Antibody variants against HypC

A histidine on a strand of HypC, flanked by leucine and valine, offers a hydrogen-bonding ring in a largely hydrophobic site. The target is the hydrogenase maturation factor HypC of Rhizobium leguminosarum bv. viciae, and the binder is an antibody Fv. All structures and binding effects here are computed, not measured, and may be mistaken.

Target sequence: MCLAIPVQVKELLPDNMAKVTLDGVSKIVSTALVDDVKVGDYVVLHVGYALAKIDPEEAERTLALIRERAMGDAA

Starting design: VH: EVQLVQSGAEVKKPGSSVKVSCKASGGTSSNYYDSWVRQAPGQGLEWMGGIIPIIGTTNYAQKFQGRVTITADESTSTAYMELSSLRSEDTAVYYCAREDIKELSAFIWGQGTLVTVSS VL: NFMLTQPHSVSESPGKTVTISCTRSSGISIIYYYYWYQQRPGSAPTTVIYRVDERASGVPDRFSGSIDSSSNSASLTISGLKTEDEADYYCQSWDDIEALSVFGGGTKLTVL

Structure prediction before any mutation:
Amino acid sequence: MCLAIPVQVKELLPDNMAKVTLDGVSKIVSTALVDDVKVGDYVVLHVGYALAKIDPEEAERTLALIRERAMGDAA
Amino acid sequence: EVQLVQSGAEVKKPGSSVKVSCKASGGTSSNYYDSWVRQAPGQGLEWMGGIIPIIGTTNYAQKFQGRVTITADESTSTAYMELSSLRSEDTAVYYCAREDIKELSAFIWGQGTLVTVSS
Amino acid sequence: NFMLTQPHSVSESPGKTVTISCTRSSGISIIYYYYWYQQRPGSAPTTVIYRVDERASGVPDRFSGSIDSSSNSASLTISGLKTEDEADYYCQSWDDIEALSVFGGGTKLTVL
């Protein structure tokens, strides 16, 4: 099982869609697979779909890992 | 059971375009991701791009950006891939593949469409 | 922007186990999804494993997928090898932020 990439819900849209963000980049994704999505929730993203909600602490741990590796690769 | 049936083989001249269709039959979900993948003779698989049919969002491999257009007609359950400015290097079998994001065990490939580009 | 490296070929005897690796050139393997496909000569690919470790419908449980962060790779493991498993195997992974995908170069499995 992989951790997947977490993104945060910024805006709910009609027809089971949402605007999500990661590091200032916004995308429109389908939320059709996840019940009760709310603004501020973290979801894991694959191929333009939100697959599941995740706990904010878990999301921040994954984001910290991603950011740490990116800084190391750049140095 | 879901099946993907692609349009028939085509022979094209350099500089022309080809549009390959991929019709899905069966299935009850609308939560799909459709990919287009090609395979030149004796070579491996190469991802060209994909589409979320219900919302129309597309993404293309940089190699094909500007030459490939992927579209979907959800009313007929048919996806299309059009490749323009054809060259001999575009000779390949073109596959569509569909993942049903909701039905985790459902990921299928079309039979392939041979496109031959020759003068 | 990344590459997936597979061994060109692997071989093993019937009844044994092989592991085919798929090494990612950049990023952290455990945050990405990996897919595995089987292709016999003259045929379209068929899906074996999707999303790291989920078997496609009809695929025997002797096929399994995994990821390993220390080697930055995904693996396909085939136990109880049968002659019918002889085929080319491809891995595929995603960058879900850029919504882009890459295939590995493919591995020819020979069952001797």

Binder residues carry H: for the heavy chain or L: for the light chain, while target residues, such as that histidine, H46, have no prefix. Numbering is sequential along each chain. Each mutant is built on and compared with the current lead, initially the starting design, and its changes carry forward only if it takes over.

With H:I101M and L:W94V, the binder's predicted hold on the target loosens sharply. In the current lead, H:I101 rests against L33, V47 and Y49, and L:W94 covers H46 and V47. The mutant cannot be placed reliably on the target, so its contacts are unknown. Shrinking a broad ring to valine while making another side chain more flexible may leave V47 poorly covered.

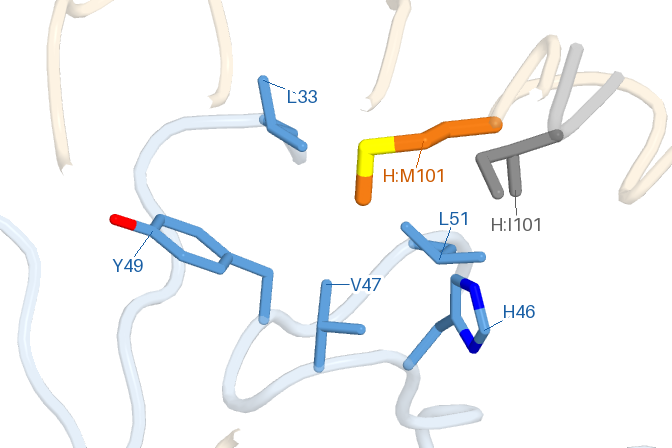
H:I101M near L33, V47 and Y49, with the old binder laid onto the new pose; the old side chain is gray, the new one orange and target residues blue. In every panel, a dashed line is a polar contact in that particular model; the description keeps to bonds found in a majority of the models.

L:I31L, L:Y33I and L:I97W versus the current lead: the advantage in predicted binding goes to the lead. The tryptophan reaches more of the target, and L:L31 still touches L3 and I66. However, L:I33 retains only H46, where tyrosine also met C2, A4 and L51, and L:D96 loses its hydrogen bond to the V47 backbone. The losses may outweigh the gains, but no single change can be blamed.

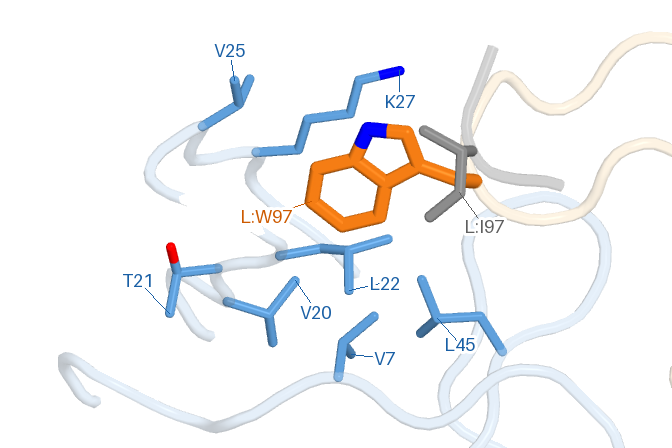
L:I97W among V7, V20, L22, V25, K27 and L45.

Predicted affinity after H:S30H, L:I28L and L:D96L is greatly reduced. Heavy position 30 makes no lasting contact either way. L:L28 meets A70 instead of the helix residues L65 and R69. L:L96 cannot make the aspartate's hydrogen bonds to H46 and the V47 backbone, and only grazes I5, L22 and L45. The binder shifts on the target, plausibly because these light-chain footholds are disturbed together.

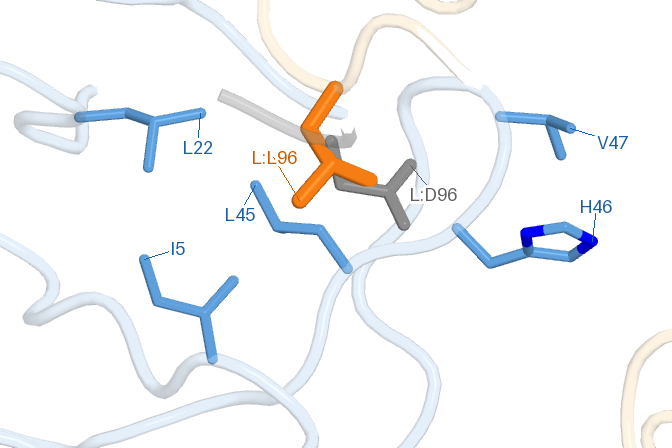
L:D96L beside I5, L22, L45, H46 and V47.

With L:I97W and L:A99E, the modelled hold tightens, and this mutant becomes the current lead. L:I97 touched I5 and L22, whereas tryptophan spreads over V7, V20, T21, L22, V25, K27 and L45, keeping the backbone hydrogen bond to K27. A large, flat ring probably suits this mostly hydrophobic strand surface. L:E99 only brushes K27, but it brings a complementary charge where alanine had no steady contact, so both changes may contribute.

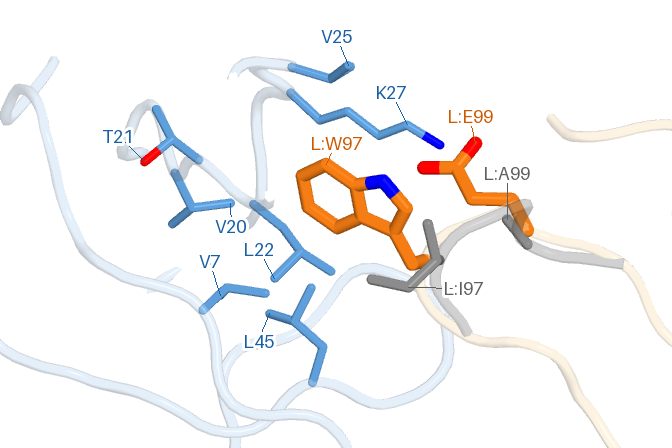
L:I97W and L:A99E with V7, V20, L22, K27 and L45.

H:I55L, H:I101L, L:I31L and L:Y33I versus the current lead: a tie in predicted binding. H:L55 extends from M17 to V29, S30 and G48, and L:L31 adds L3 and A4 to the lead's I5 and I66. Meanwhile H:L101 gives up L33, and L:I33 again reaches only H46. Packing gained in one place seems to offset packing lost in another.

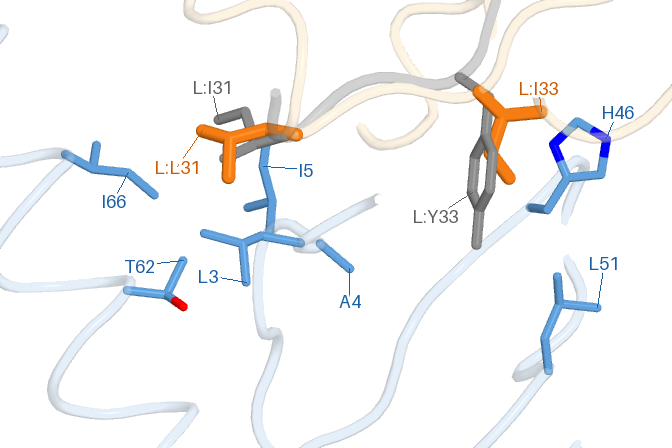
L:I31L and L:Y33I near L3, A4, I5, H46 and I66.

Computed affinity after H:I101L, L:W97I and L:E99Y is reduced. H:L101 keeps the isoleucine's partners, and L:Y99 gains contact with G48 and a hydrogen bond to the backbone of target I28. L:I97, however, retreats to I5 and L22. Uncovering the strand surface is a likely cost, though the negative charge near K27 disappears too.

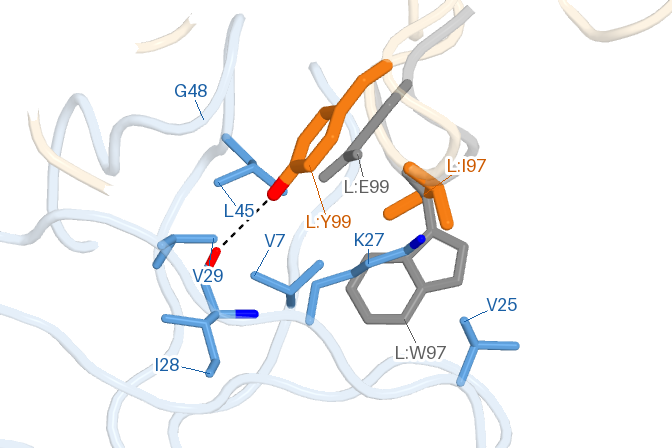
L:W97I and L:E99Y beside V7, K27, I28, L45 and G48.

With H:N31H, L:I30G, L:I31L and L:Y33G, the predicted hold is essentially unchanged. H:H31 adds a hydrogen bond to Y49, and L:L31 extends to L3, A4 and T62. L:G30 loses side-chain contact with L3 but keeps the bond between their backbones, while L:G33 has no steady partner. The tyrosine at light position 33 thus appears dispensable, at least in this company.

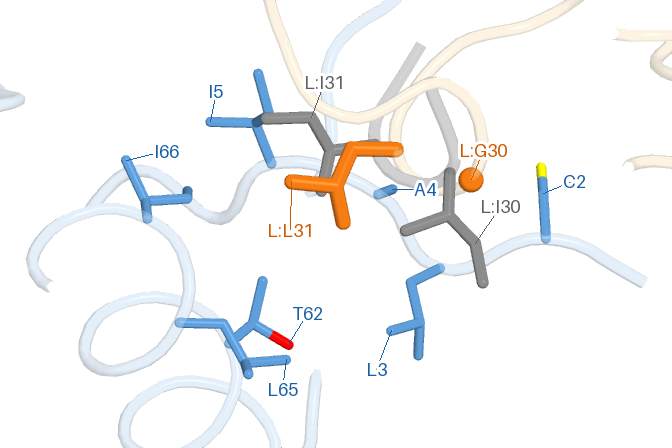
L:I31L and L:I30G near L3, A4, I5, T62 and I66.

H:N31H, H:Y33R and L:W94Q versus the current lead: the advantage in predicted binding goes to the mutant, which takes over. H:H31 keeps the asparagine's contacts with L33 and Y49 and again hydrogen-bonds to Y49. H:R33 lies against V47 as tyrosine did, with no salt bridge to the target. L:Q94 merely skims H46, where tryptophan covered H46 and V47, but H:L104 now meets that histidine. The bond to Y49 may help, although these contacts do not single out a cause.

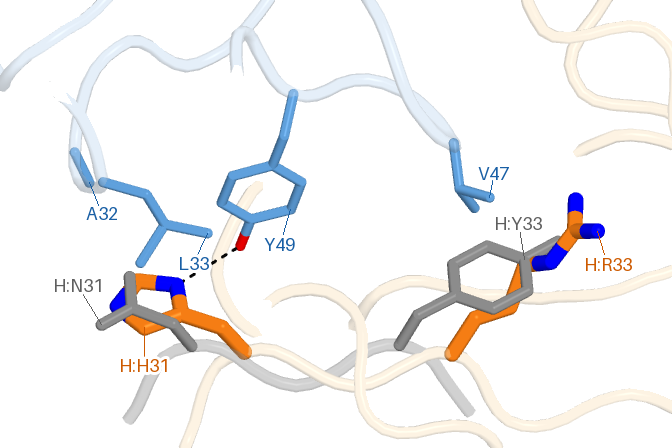
H:N31H and H:Y33R with A32, L33, V47 and Y49.

Expected affinity after H:R33Y, H:I52T, H:I54S and L:Q94Y is about the same. H:T52 trades hydrophobic contact with V47 for a hydrogen bond to its backbone, and H:S54 bonds to Y49, which isoleucine hardly reached. Both new tyrosines lean on V47. Elsewhere, H:L104 leaves H46 and L:I31 loses a backbone bond to A4, which may cancel what the small hydroxyl side chains gain.

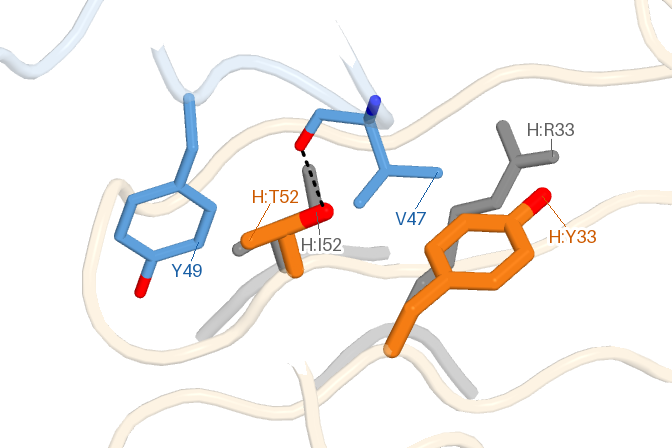
H:I52T and H:R33Y beside V47 and Y49.

With H:R33Y, L:I30G and L:Q94Y, the computed hold loosens greatly. The tyrosines again meet V47, this time without the hydroxyls at heavy positions 52 and 54. L:G30 loses both the isoleucine's packing and its backbone bond with L3, while H:I52 leaves V47 and H:I55 leaves Y49. Since this glycine was tolerated earlier, the combination is the likelier cause, and the contacts do not readily explain the size of the drop.

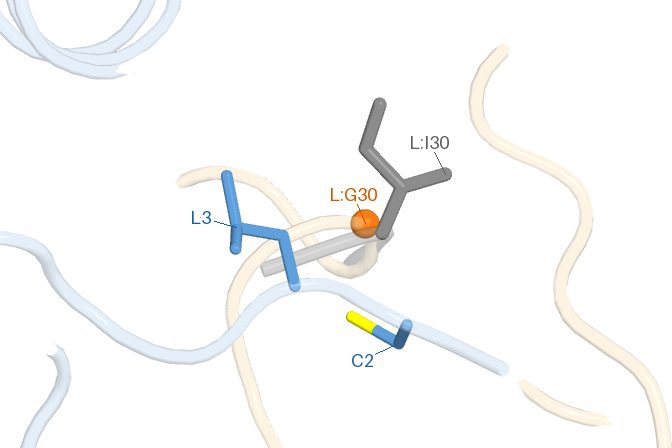
L:I30G next to C2 and L3.

H:I52T, H:I101L, L:I30G and L:V52A versus the current lead: predicted binding favors the lead. H:T52 leaves V47 without bonding to its backbone, so a hydrophobic contact goes unreplaced. L:G30 keeps only its backbone bond to L3, and L:I31 loses A4. H:L101 retains V47 and Y49, and light position 52 remains marginal. Several small losses probably add up.

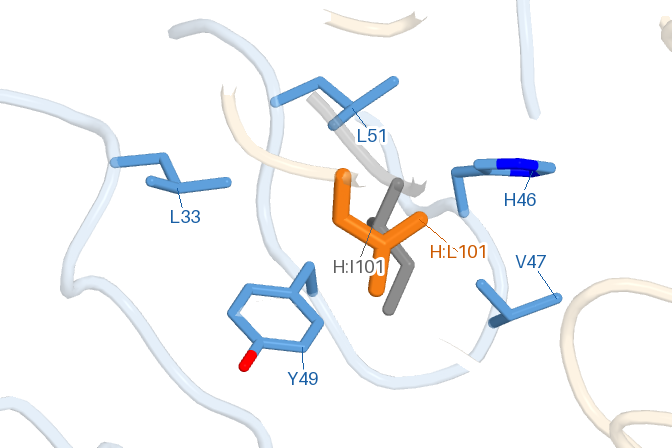
H:I101L among L33, H46, V47, Y49 and L51.

Predicted affinity after H:R33Y, H:E103L and L:E99D is reduced. In the current lead, L:E99 forms a salt bridge with K27 and also lies against V47 and G48. Aspartate, one methylene shorter, keeps the bridge but loses the packing, suggesting that reach matters along with charge. Heavy position 103 has no steady contact either way. H:Y33 still touches V47, but nearby contacts rearrange, so it may share the cost.

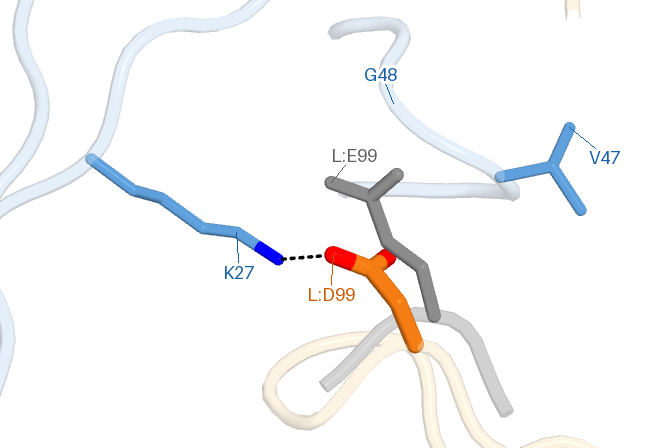
L:E99D with K27, V47 and G48.

With H:R33Y, H:I52T, H:I101L and L:I30G, the modelled hold stays about the same. H:Y33 and H:L101 keep their predecessors' partners, and L:G30 retains just the backbone bond to L3. H:T52 bonds to the V47 backbone, as it did before alongside H:Y33 but not alongside H:R33. The value of this threonine may therefore depend on its neighbor.

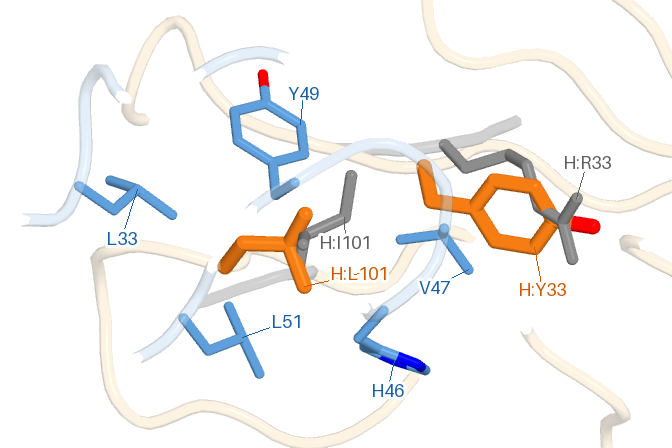
H:I101L and H:R33Y near L33, H46, V47 and Y49.

H:I54S, L:I30G, L:I31L and L:Q94Y versus the current lead: predicted binding favors the mutant, which becomes the new lead. H:S54 turns a glancing contact with Y49 into a hydrogen bond, and L:Y94 puts an aromatic ring back over H46 and V47. L:L31 adds T62 to L3, A4, I5 and I66. The backbone bonds to L3 and A4 are lost, and L:G30 scarcely reaches the target, so the side-chain gains together appear to outweigh those losses.

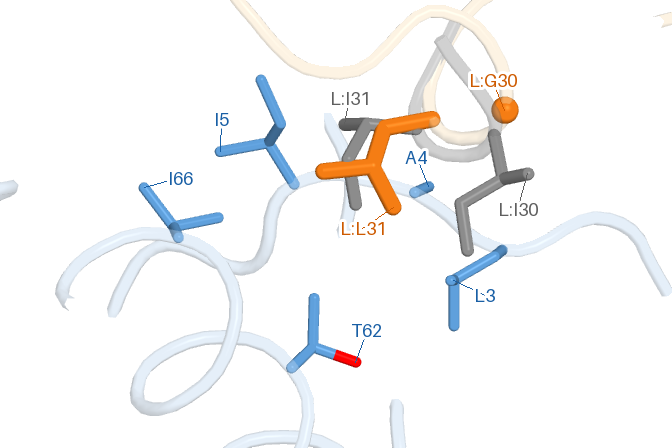
L:I31L and L:I30G with L3, A4, I5, T62 and I66.

Computed affinity after L:I28M, L:Y94H and L:W97V is reduced. L:M28 keeps L65, I66 and R69, and L:H94 keeps H46 and V47. The conspicuous difference is L:V97, which only brushes the surface that tryptophan covered and lacks the backbone bond to K27. The L:E99 salt bridge also goes. As with isoleucine, a smaller side chain at light position 97 seems to leave this patch underfilled.

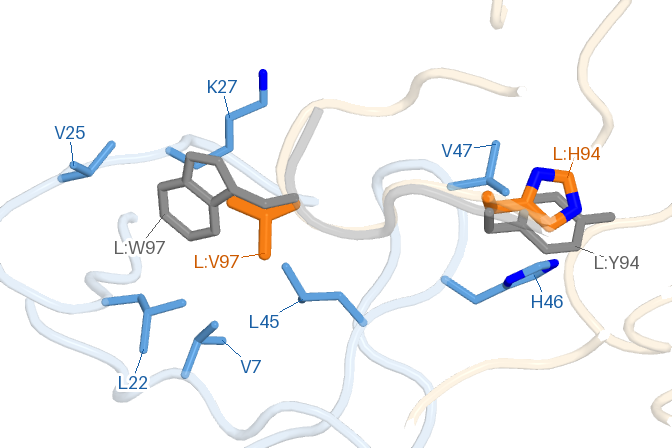
L:W97V and L:Y94H beside V7, L22, K27, L45, H46 and V47.

With H:R33Y and L:I28S, the predicted hold loosens markedly. L:I28 lies along L65, I66 and R69, whereas the small, polar serine makes only faint contact with L65 and R69. Losing hydrophobic cover on the helix is a plausible cause. H:Y33 keeps V47, but H:I52 leaves V47 and H:I101 leaves H46, so the heavy chain may contribute as well.

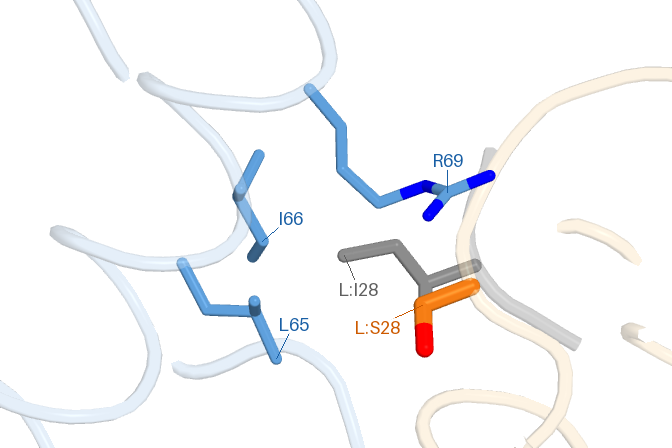
L:I28S next to L65, I66 and R69.

L:G30I, L:Y94H and L:E99Y versus the current lead: the lead has the advantage in predicted binding. L:I30 regains firm contact with L3, but L:H94 touches H46 without V47, and H:I101 slips off both. L:Y99 still covers V47 and G48 yet, being neutral, cannot form the salt bridge with K27. The restored isoleucine apparently does not repay the lost charge pair and thinner packing.

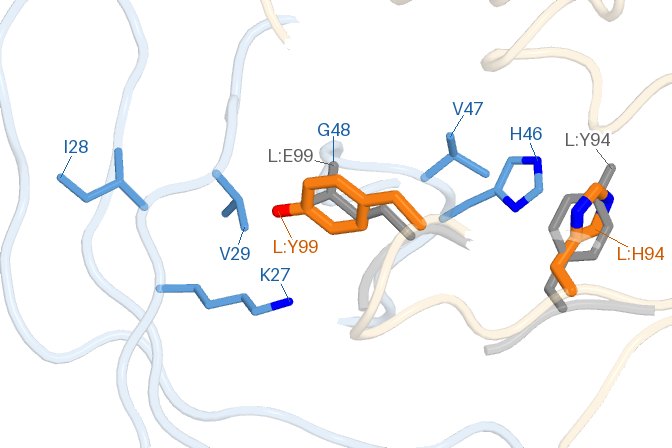
L:E99Y and L:Y94H near K27, H46, V47 and G48.

Expected affinity after H:I101K and H:L104Q is reduced. Both new side chains hydrogen-bond to H46. H:Q104 keeps the leucine's contacts with H46 and L51, but H:K101 gives up packing against H46 and V47 while retaining Y49. Polar and charged groups must shed water to enter an interface, and the new bonds probably do not cover that cost.

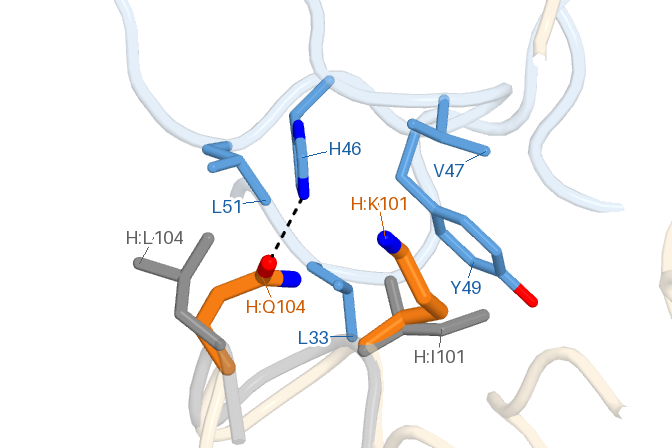
H:I101K and H:L104Q among H46, V47, Y49 and L51.

The best design overall differs from the start by H:N31H, H:Y33R, H:I54S, L:I30G, L:I31L, L:W94Y, L:I97W and L:A99E. It is predicted to bind far better than the start, and its interface is modelled with confidence.

Final design: VH: EVQLVQSGAEVKKPGSSVKVSCKASGGTSSHYRDSWVRQAPGQGLEWMGGIIPSIGTTNYAQKFQGRVTITADESTSTAYMELSSLRSEDTAVYYCAREDIKELSAFIWGQGTLVTVSS VL: NFMLTQPHSVSESPGKTVTISCTRSSGISGLYYYYWYQQRPGSAPTTVIYRVDERASGVPDRFSGSIDSSSNSASLTISGLKTEDEADYYCQSYDDWEELSVFGGGTKLTVL

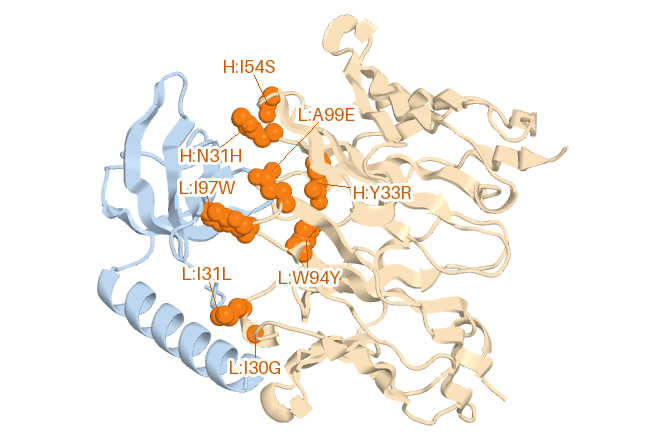
The whole final complex, with the target pale blue, the binder pale orange and side chains that differ from the start as orange spheres.

The predictions favor a binder that covers three largely hydrophobic areas of HypC. The strands around V7, L22 and L45 suit tryptophan at L:97. The helix and N-terminal loop suit aliphatic side chains, with isoleucine at L:28 and leucine at L:31. The stretch from H46 to L51 suits hydrophobic residues at H:101 and H:104, joined by tyrosine at L:94, although a ring there is not essential. The favored polar groups have specific partners: histidine at H:31 and serine at H:54 bond to Y49, and glutamate at L:99 pairs with K27. Arginine is the safer choice at H:33, since mutants returning to tyrosine keep pace only when they also carry threonine at H:52.

Because the changes come in groups, these preferences are inferences. Side chains at L:30 and L:33 can be spared in some combinations. The predictions argue against shrinking L:97, shortening or neutralizing L:99, pulling L:28 away from L65 and R69, and trading the hydrophobic side chains beside H46 for polar ones merely to add hydrogen bonds.